# Side-chain chemistry of a minibinder against a heavy-metal-associated domain

A protein surface that mixes hydrophobic side chains, charges and exposed backbone poses a problem of compensation: a binder must cover the nonpolar groups while replacing the water it strips from the polar ones. Such a site was examined on a heavy-metal-associated domain-containing protein from Hymenobacter.

Target sequence: MAIPPPNVNPNQLVRYVVQIDAMQDTDSIGQVRQLLTELKLLVDRIEPGEVEVAVTHPDSPGQDDIREALLEAGFSVQNITVQTG

Starting minibinder, 81 residues: SPRDARLQLLVNMFPFLEEGGSEEDLKEIRKGLSEMAKIYPELKELEKKVNASSAKEMIKNKEEFQDLMLKTNNQISAREQ

Predicted structure:
């Protein structure tokens, strides 16, 4: 079963929790925040090794798109989990 | 939680801007912005611009509104860390 597109239902938030081991200092955190913001993802929380983003639109980048964009910027993704609600 | 409510409000504004929405949809957005701007002063600028704009104006200028929404969210997110 494919992960469904992000749901814009006002009663349900969809978040991706992305593990990025290489993202440990303020410079790399800033780079990741900027990259995800450019993808029109709302950065909810970011700390060394982990970023949480809220999905903004059904056509927003999915897990594979996020992984690819981060890799192109030099950040290997260890894991992505989807959280709802 | 106010954090979840803020995120949900901002999430709901993106499809309004991208797909188009009615003045009724905008009324709900304005109500939510008013509530959240009482908690997050960073949202005051966005609230002011939204209150001064019709639905058609917001959709025509969606990139400006999207940029302000993303900027404001990053200000709040960075402060809450």
């Amino acid at each position: 079963m494919a992960i469904p597109p992000p749901n814009v239902n006002p009663n349900q938030l969809v978040r991706y929790v992305v593990q990025i081991d290489a993202m440990q200092d303020t410079d790399s955190i800033g780079q990741v925040r900027q990259l995800l913001t450019e993808l029109k993802l709302l950065v909810d929380r970011i700390e060394p090794g982990e970023v949480e983003v809220a999905v903004t639109h059904p056509d927003s980048p999915g897990q594979d798109d996020i992984r690819e964009a981060l890799l192109e910027a030099g950040f290997s993704v260890q894991n992505i989990t989807v959280q709802t609600g | 939680s106010p954090r979840d409510a803020r995120l949900q409000l901002l999430v709901n504004m993106f499809p309004f801007l991208e797909e188009g929405g009615s003045e009724e949809d905008l009324k709900e957005i304005r109500k939510g912005l008013s509530e959240m701007a009482k908690i997050y002063p960073e949202l005051k600028e966005l609230e002011k611009k939204v209150n001064a704009s019709s639905a058609k104006e917001m959709i025509k200028n969606k990139e400006e509104f999207q940029d302000l929404m993303l900027k404001t969210n990053n200000q709040i997110s960075a402060r809450e860390q």

All structures and changes in binding were predictions, not measurements. Each round made substitutions in the binder, beginning from the running best.

## The two contact helices

Round 1 changed leucine 70 to glutamine and asparagine 74 to leucine in helix 4. Leu70 had rested against target Thr37 and Lys40, while Asn74 hydrogen-bonded to target Arg33 and Thr37. With these substitutions, binding would probably be compromised, and neither was kept. The binder shifted, with Gln70 bonding to target Thr37 and nearby backbone, and Leu74 meeting target Arg33 and Val43. The new bonds apparently did not repay those lost.

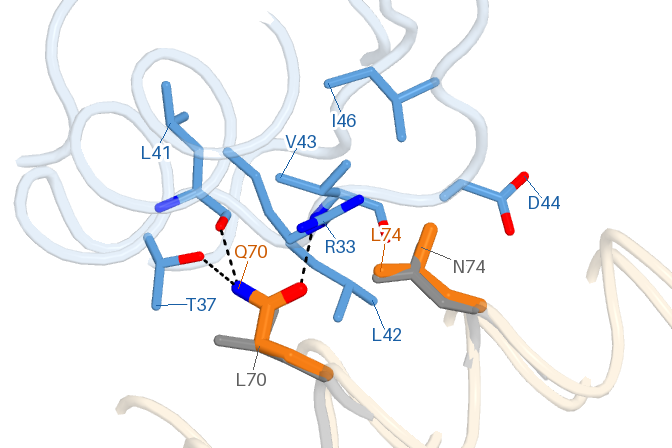
Leucine 70 to glutamine and asparagine 74 to leucine near target Arg33 and Thr37, with the old binder laid onto the new pose (old side chains gray, new orange, target blue). The close-ups each come from a single predicted structure, whose polar contacts are dashed; the discussion ignores those that don't recur across predictions.

Round 2 changed glutamine 8 to leucine in helix 1 and isoleucine 29 to leucine in helix 2. Gln8 had bonded to the backbone of target Pro10, Gln12 and Leu13; Ile29 had no stable partner. Put simply, the binder was predicted to stick much as before, and the starting design stayed. Leu8 lay against target Leu13, suggesting that the glutamine's bonds were dispensable.

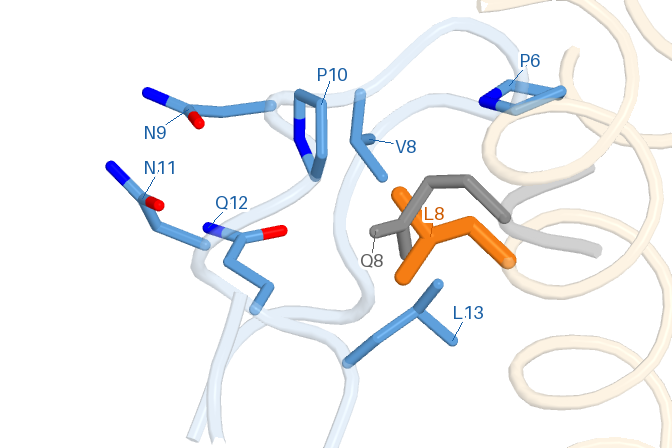
Glutamine 8 to leucine beside target Pro10, Gln12 and Leu13.

Round 3 paired glutamine 8 to leucine with valine 11 to lysine, both original residues having touched target Leu13. The predicted effect on affinity was beneficial, and the pair entered the running best. Leu8 met target Asn11, while Lys11 bonded to the backbone of target Asn9 and Gln12. An ammonium group suits exposed carbonyls, so lysine plausibly helped, although it was never introduced alone.

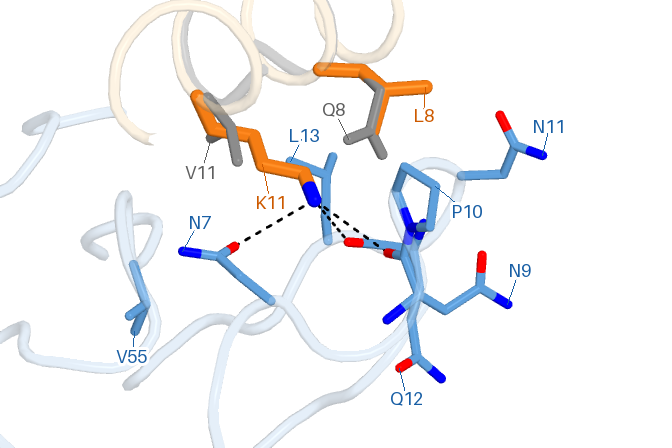
Valine 11 to lysine and glutamine 8 to leucine near target Asn9, Asn11 and Gln12.

Round 4 changed leucine 10 to valine and alanine 78 to aspartate. Leu10 had packed against target Leu42, whereas Ala78 only grazed target Arg33. Under these substitutions, predicted binding was far worse, and both were dropped. No reliable pose emerged, so lost hydrophobic reach at position 10 remained a conjecture.

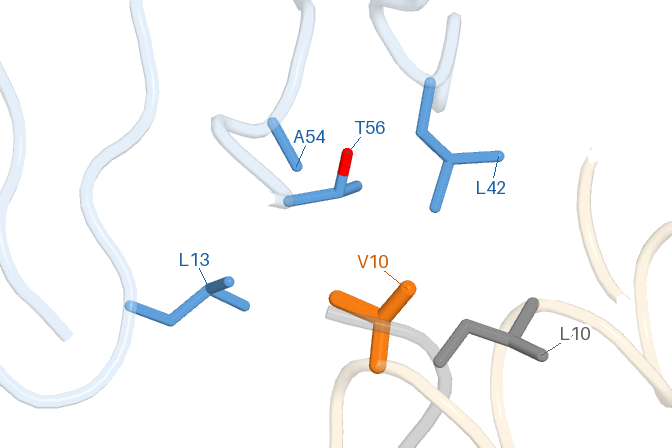
Leucine 10 to valine near target Leu13 and Leu42.

## The target loops and neighbouring surface

Round 5 changed lysine 11 to leucine and glutamate 19 to methionine, replacing hydrogen-bond partners of the target backbone and target His57, respectively. Much weaker binding was computed, and the running best stood. Leu11 settled against target Leu42 and Ala54 through Thr56, while Met19 found no lasting contact. Added hydrophobic packing seemed a poor exchange for the polar contacts.

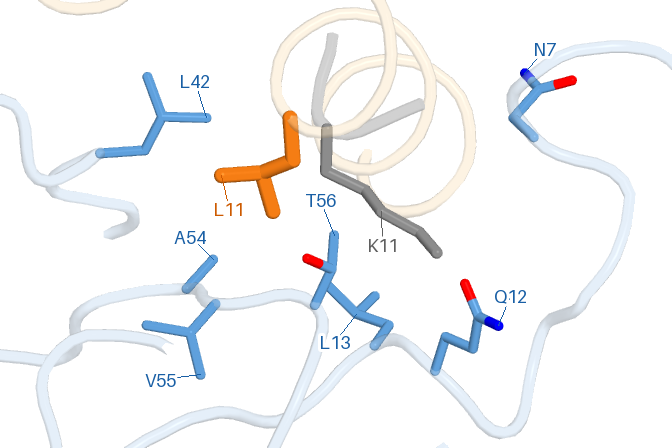
Lysine 11 to leucine among target Gln12, Leu42 and Thr56.

Round 6 changed only asparagine 12 to lysine. Asn12 had touched target Pro10 and bonded to its backbone. This substitution would probably impair binding, and it was discarded. Lys12 had no steady partner, suggesting that the short amide fitted this loop better than a long, charged chain.

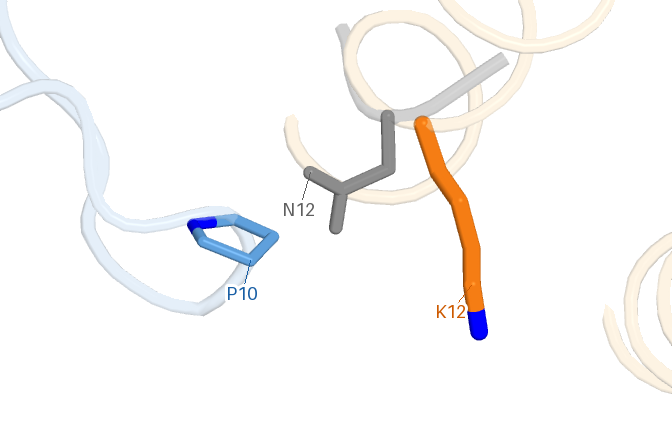
Asparagine 12 to lysine beside target Pro10.

Round 7 changed lysine 11 to arginine and asparagine 73 to histidine. Lys11 had bonded to the backbone of target Asn9 and Gln12, and Asn73 to that of target Val43, beside Leu42. In short, the binder was predicted to stick far less tightly, and the pair was rejected. Bulkier groups may have fitted these backbone sites poorly, but there was no dependable pose to show it.

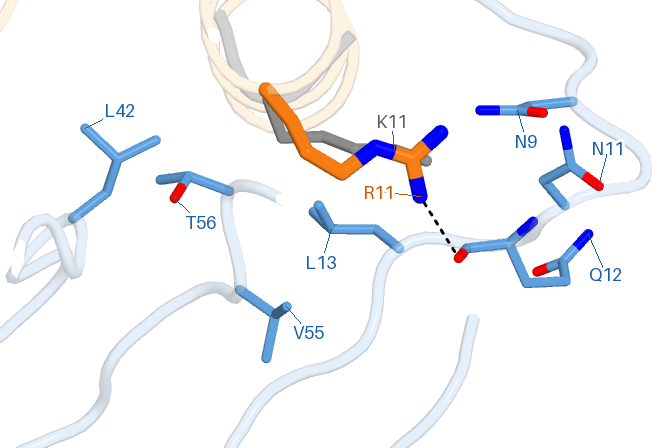
Lysine 11 to arginine near target Asn9 and Gln12.

Round 8 combined proline 15 to serine with asparagine 74 to leucine. Pro15 had leaned on target His57, and Asn74 bridged target Arg33 and Thr37. The expected effect on affinity was detrimental, so neither was retained. Ser15 merely brushed target Thr56, and Leu74 touched the asparagine's partners without bonding to them. Helix 1 also lost hydrogen bonds, so either substitution could have been responsible.

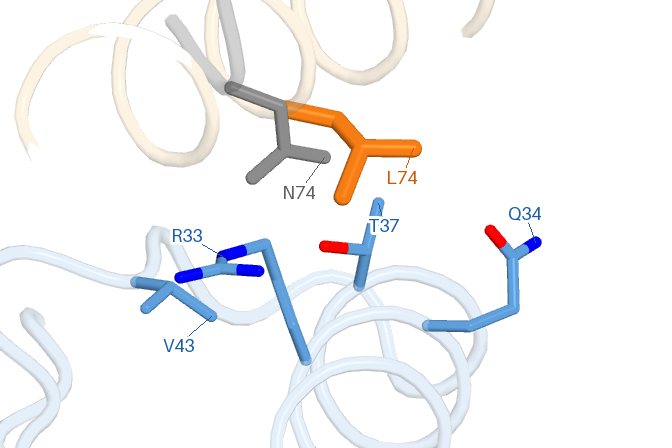
Asparagine 74 to leucine beside target Arg33 and Thr37.

Round 9 changed leucine 8 to isoleucine and glutamate 18 to leucine, at positions touching target Asn11 and His57, respectively. Under this pair, modelled binding was much worse, and the running best was unchanged. The variant could not be placed with confidence, leaving the loss unexplained.

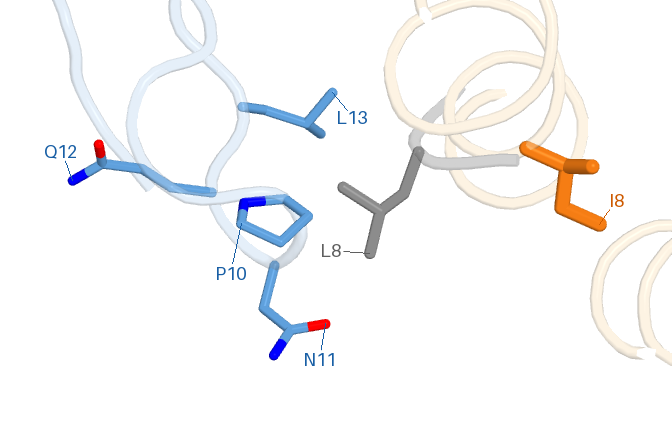
Leucine 8 to isoleucine near target Asn11, with the variant laid onto the earlier pose.

Round 10 changed leucine 8 to methionine, beside target Asn11, and glutamine 66 to methionine, replacing a hydrogen-bond partner of target Lys40. Computed binding was essentially unaltered, and neither was adopted. Met8 spread across target Asn11, Gln12 and Leu13. Met66 lost contact, but a new salt bridge from binder Glu63 to target Lys40 may have compensated.

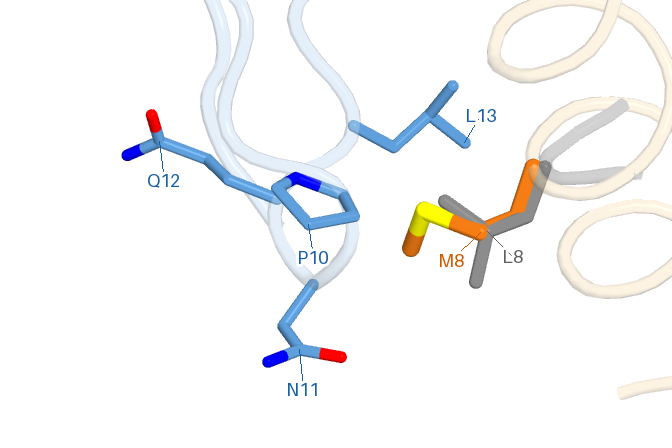
Leucine 8 to methionine beside target Asn11, Gln12 and Leu13.

Round 11 changed proline 15 to isoleucine and threonine 72 to isoleucine. Pro15 had contacted target His57; Thr72 had no steady target contact. Together these would probably improve binding, and both were carried forward. Ile15 only skimmed target Pro10, Thr56 and His57, and Ile72 remained unengaged. Binder Lys11 exchanged its backbone bond to target Asn9 for one to Pro10, which binder Asn12 released. These contacts did not clearly explain the gain, though altered helix stability was possible.

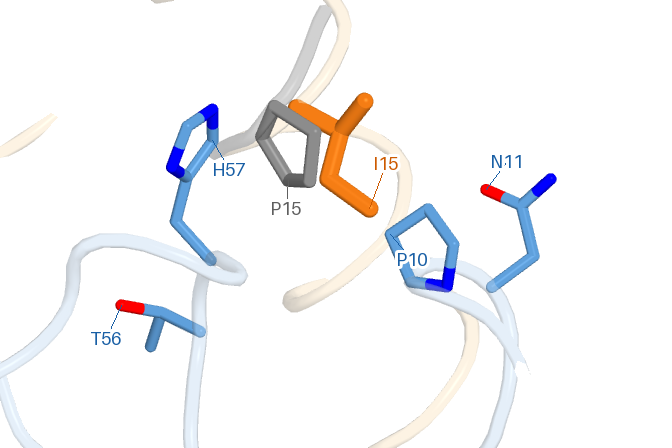
Proline 15 to isoleucine near target Pro10, Thr56 and His57.

## The target helix and the interface margins

Round 12 changed leucine 10 to isoleucine, against target Leu42, and asparagine 74 to glutamate, between target Arg33 and Thr37. Put plainly, the binder was expected to hold far less tightly, and both were abandoned. Without a trustworthy pose, the effects of altered branching and added charge remained unresolved.

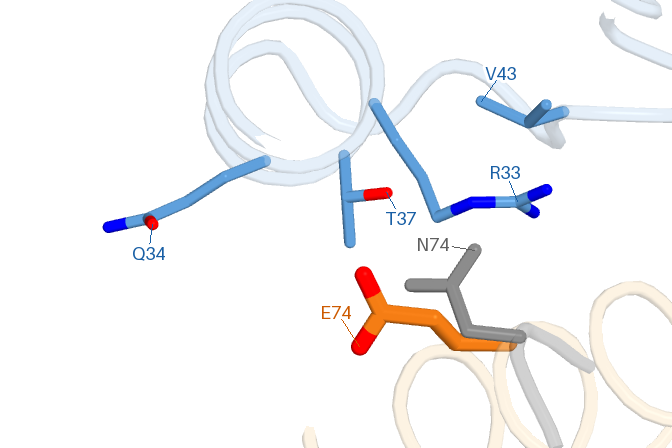
Asparagine 74 to glutamate near target Arg33 and Thr37.

Round 13 changed lysine 11 to proline and glutamine 75 to arginine. Lys11 had bonded to the backbone of target Pro10 and Gln12, while Gln75 lacked a target partner. The predicted effect on affinity was strongly detrimental, and the pair was set aside. Pro11 touched target Leu13 and Leu42, and Arg75 stayed free. Proline cannot donate the lost bonds and may also have distorted helix 1.

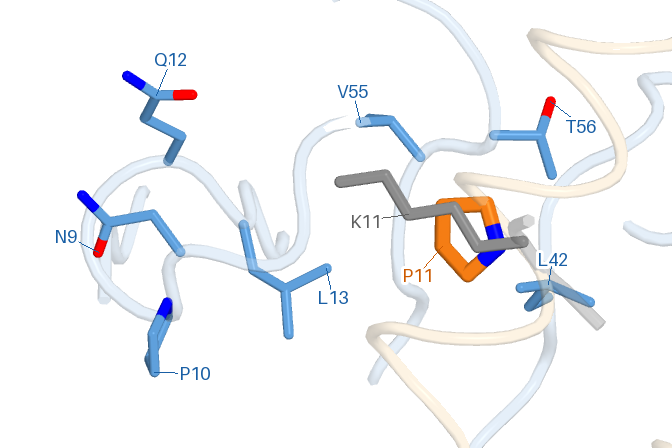
Lysine 11 to proline among target Gln12, Leu13 and Leu42.

Round 14 changed only alanine 78 to glutamate, where the methyl group had scarcely reached target Arg33. Under this substitution, predicted binding was better, and it joined the running best. Glu78 lay along the arginine and formed a salt bridge, the likely source of the gain.

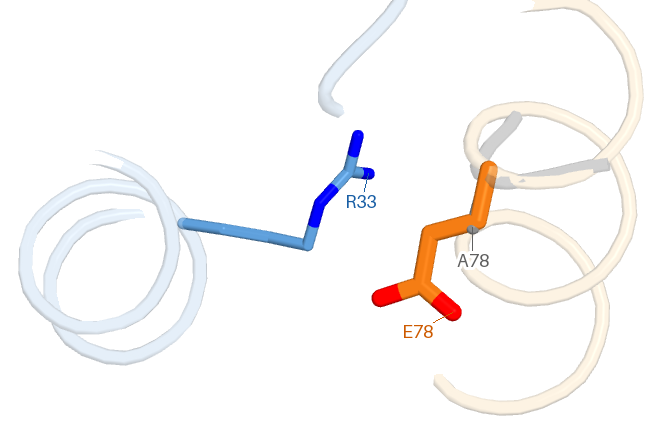
Alanine 78 to glutamate beside target Arg33.

Round 15 changed isoleucine 15 to histidine, at the fringe of target Thr56 and His57, and glutamate 78 to aspartate, shortening the partner of target Arg33. Weaker binding was computed, so Ile15 and Glu78 stayed. His15 remained peripheral, while Asp78 made no salt bridge. Aspartate was probably too short, although histidine may have shared the cost.

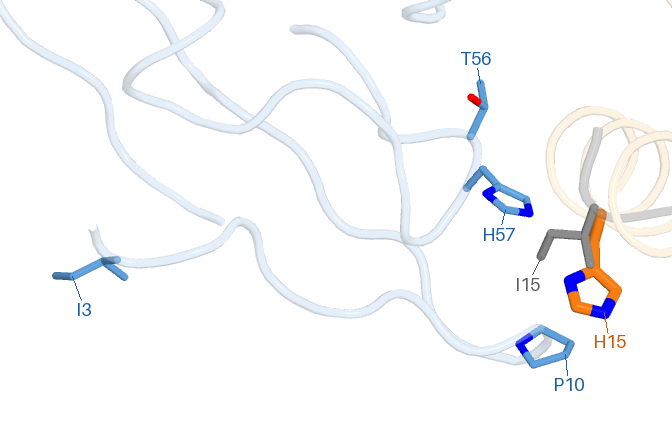
Isoleucine 15 to histidine near target Thr56 and His57.

Round 16 changed asparagine 74 to valine and glutamine 81 to tyrosine. Asn74 had bonded to target Arg33 and Thr37, and Gln81 to the backbone of target Ile46. With both replaced, binding would probably be severely compromised, and neither change was kept. Val74 simply rested on target Thr37, and Tyr81 hardly reached Ile46. Losing hydrogen bonds at both positions, and another from binder Ser77, plausibly loosened helix 4.

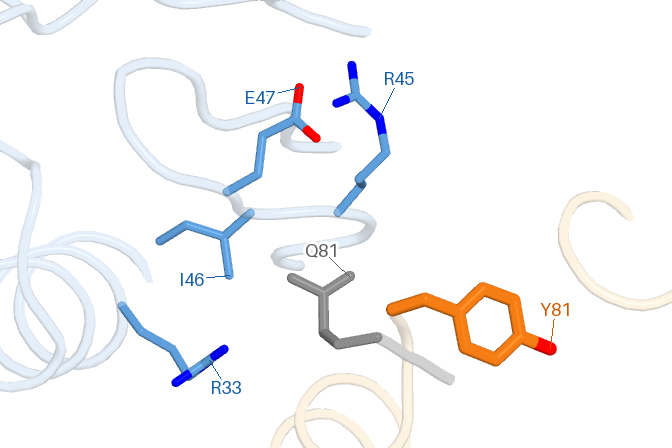
Glutamine 81 to tyrosine near target Arg33 and Ile46.

Round 17 changed only leucine 70 to valine, against target Thr37 and Lys40. Simply stated, the modelled binder stuck much less tightly, and leucine was retained. Val70 touched the same residues, so its contacts alone did not explain the loss. A shorter, beta-branched side chain may have filled the space and supported the helix less well.

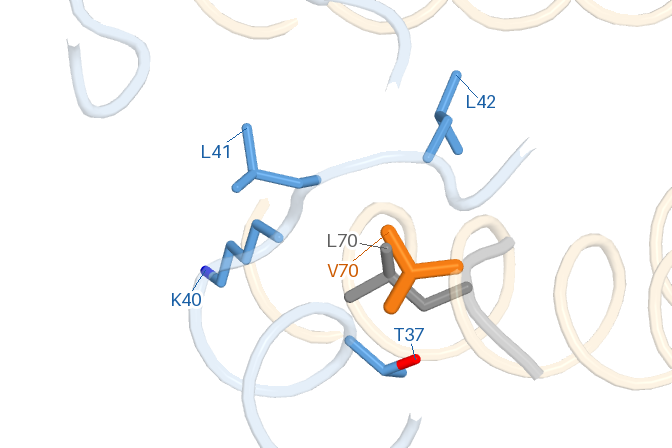
Leucine 70 to valine beside target Thr37 and Lys40.

Round 18 changed glutamate 19 to valine and glycine 20 to lysine. Glu19 had bonded to target His57, while Gly20, in the adjoining loop, had no target partner. No appreciable effect on affinity was expected, and the running best stood. Neither new residue engaged the target steadily, suggesting that the histidine bond was expendable.

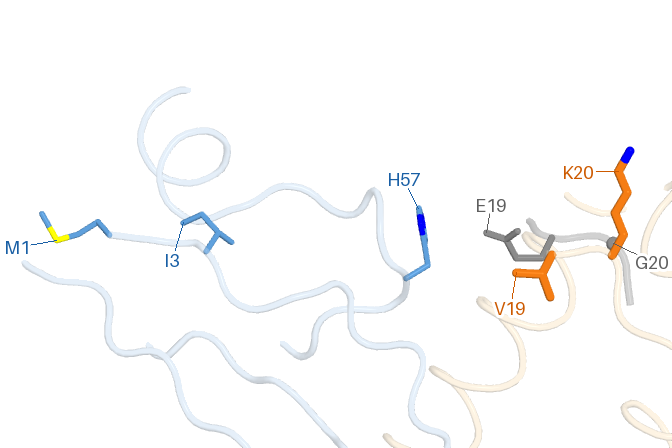
Glutamate 19 to valine and glycine 20 to lysine near target Ile3 and His57.

## The assembled interface

The best design came from round 14 and carried Leu8, Lys11, Ile15, Ile72 and Glu78. It had a confidently modelled interface and was predicted to bind far better than the start.

Final sequence: SPRDARLLLLKNMFIFLEEGGSEEDLKEIRKGLSEMAKIYPELKELEKKVNASSAKEMIKNKEEFQDLMLKINNQISEREQ

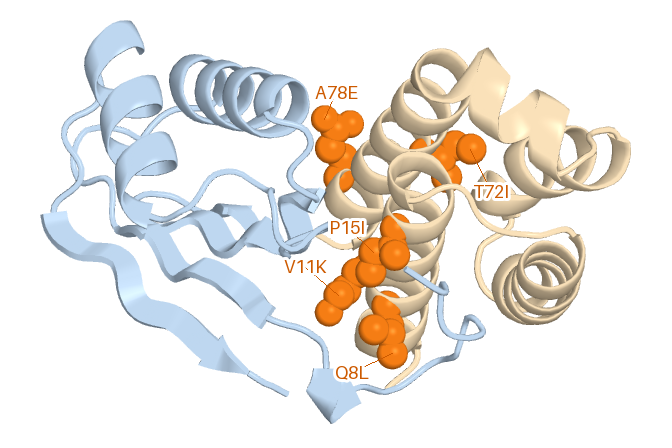
The final complex, with the target pale blue, the binder pale orange and substituted side chains as orange spheres.

On binder helix 1, the predictions favored a hydrophobic face of Leu7, Leu10 and Phe14 over target Leu42, with Lys11 bonding to loop backbone. Binder Arg3 and Asp4 paired with target Asp44 and Arg15, but like Leu7 and Phe14 were never varied. On helix 4, the favored design placed a leucine at position 70, hydrogen-bonding amides at 73, 74 and 81, and a glutamate at 78, long enough to reach target Arg33.

Binder positions 8, 19 and 66 tolerated some substitutions. The predictions argued most directly against valine at 70 and lysine at 12. Replacing Leu10, Lys11 or Asn74 was also consistently disfavored, although always alongside a second substitution.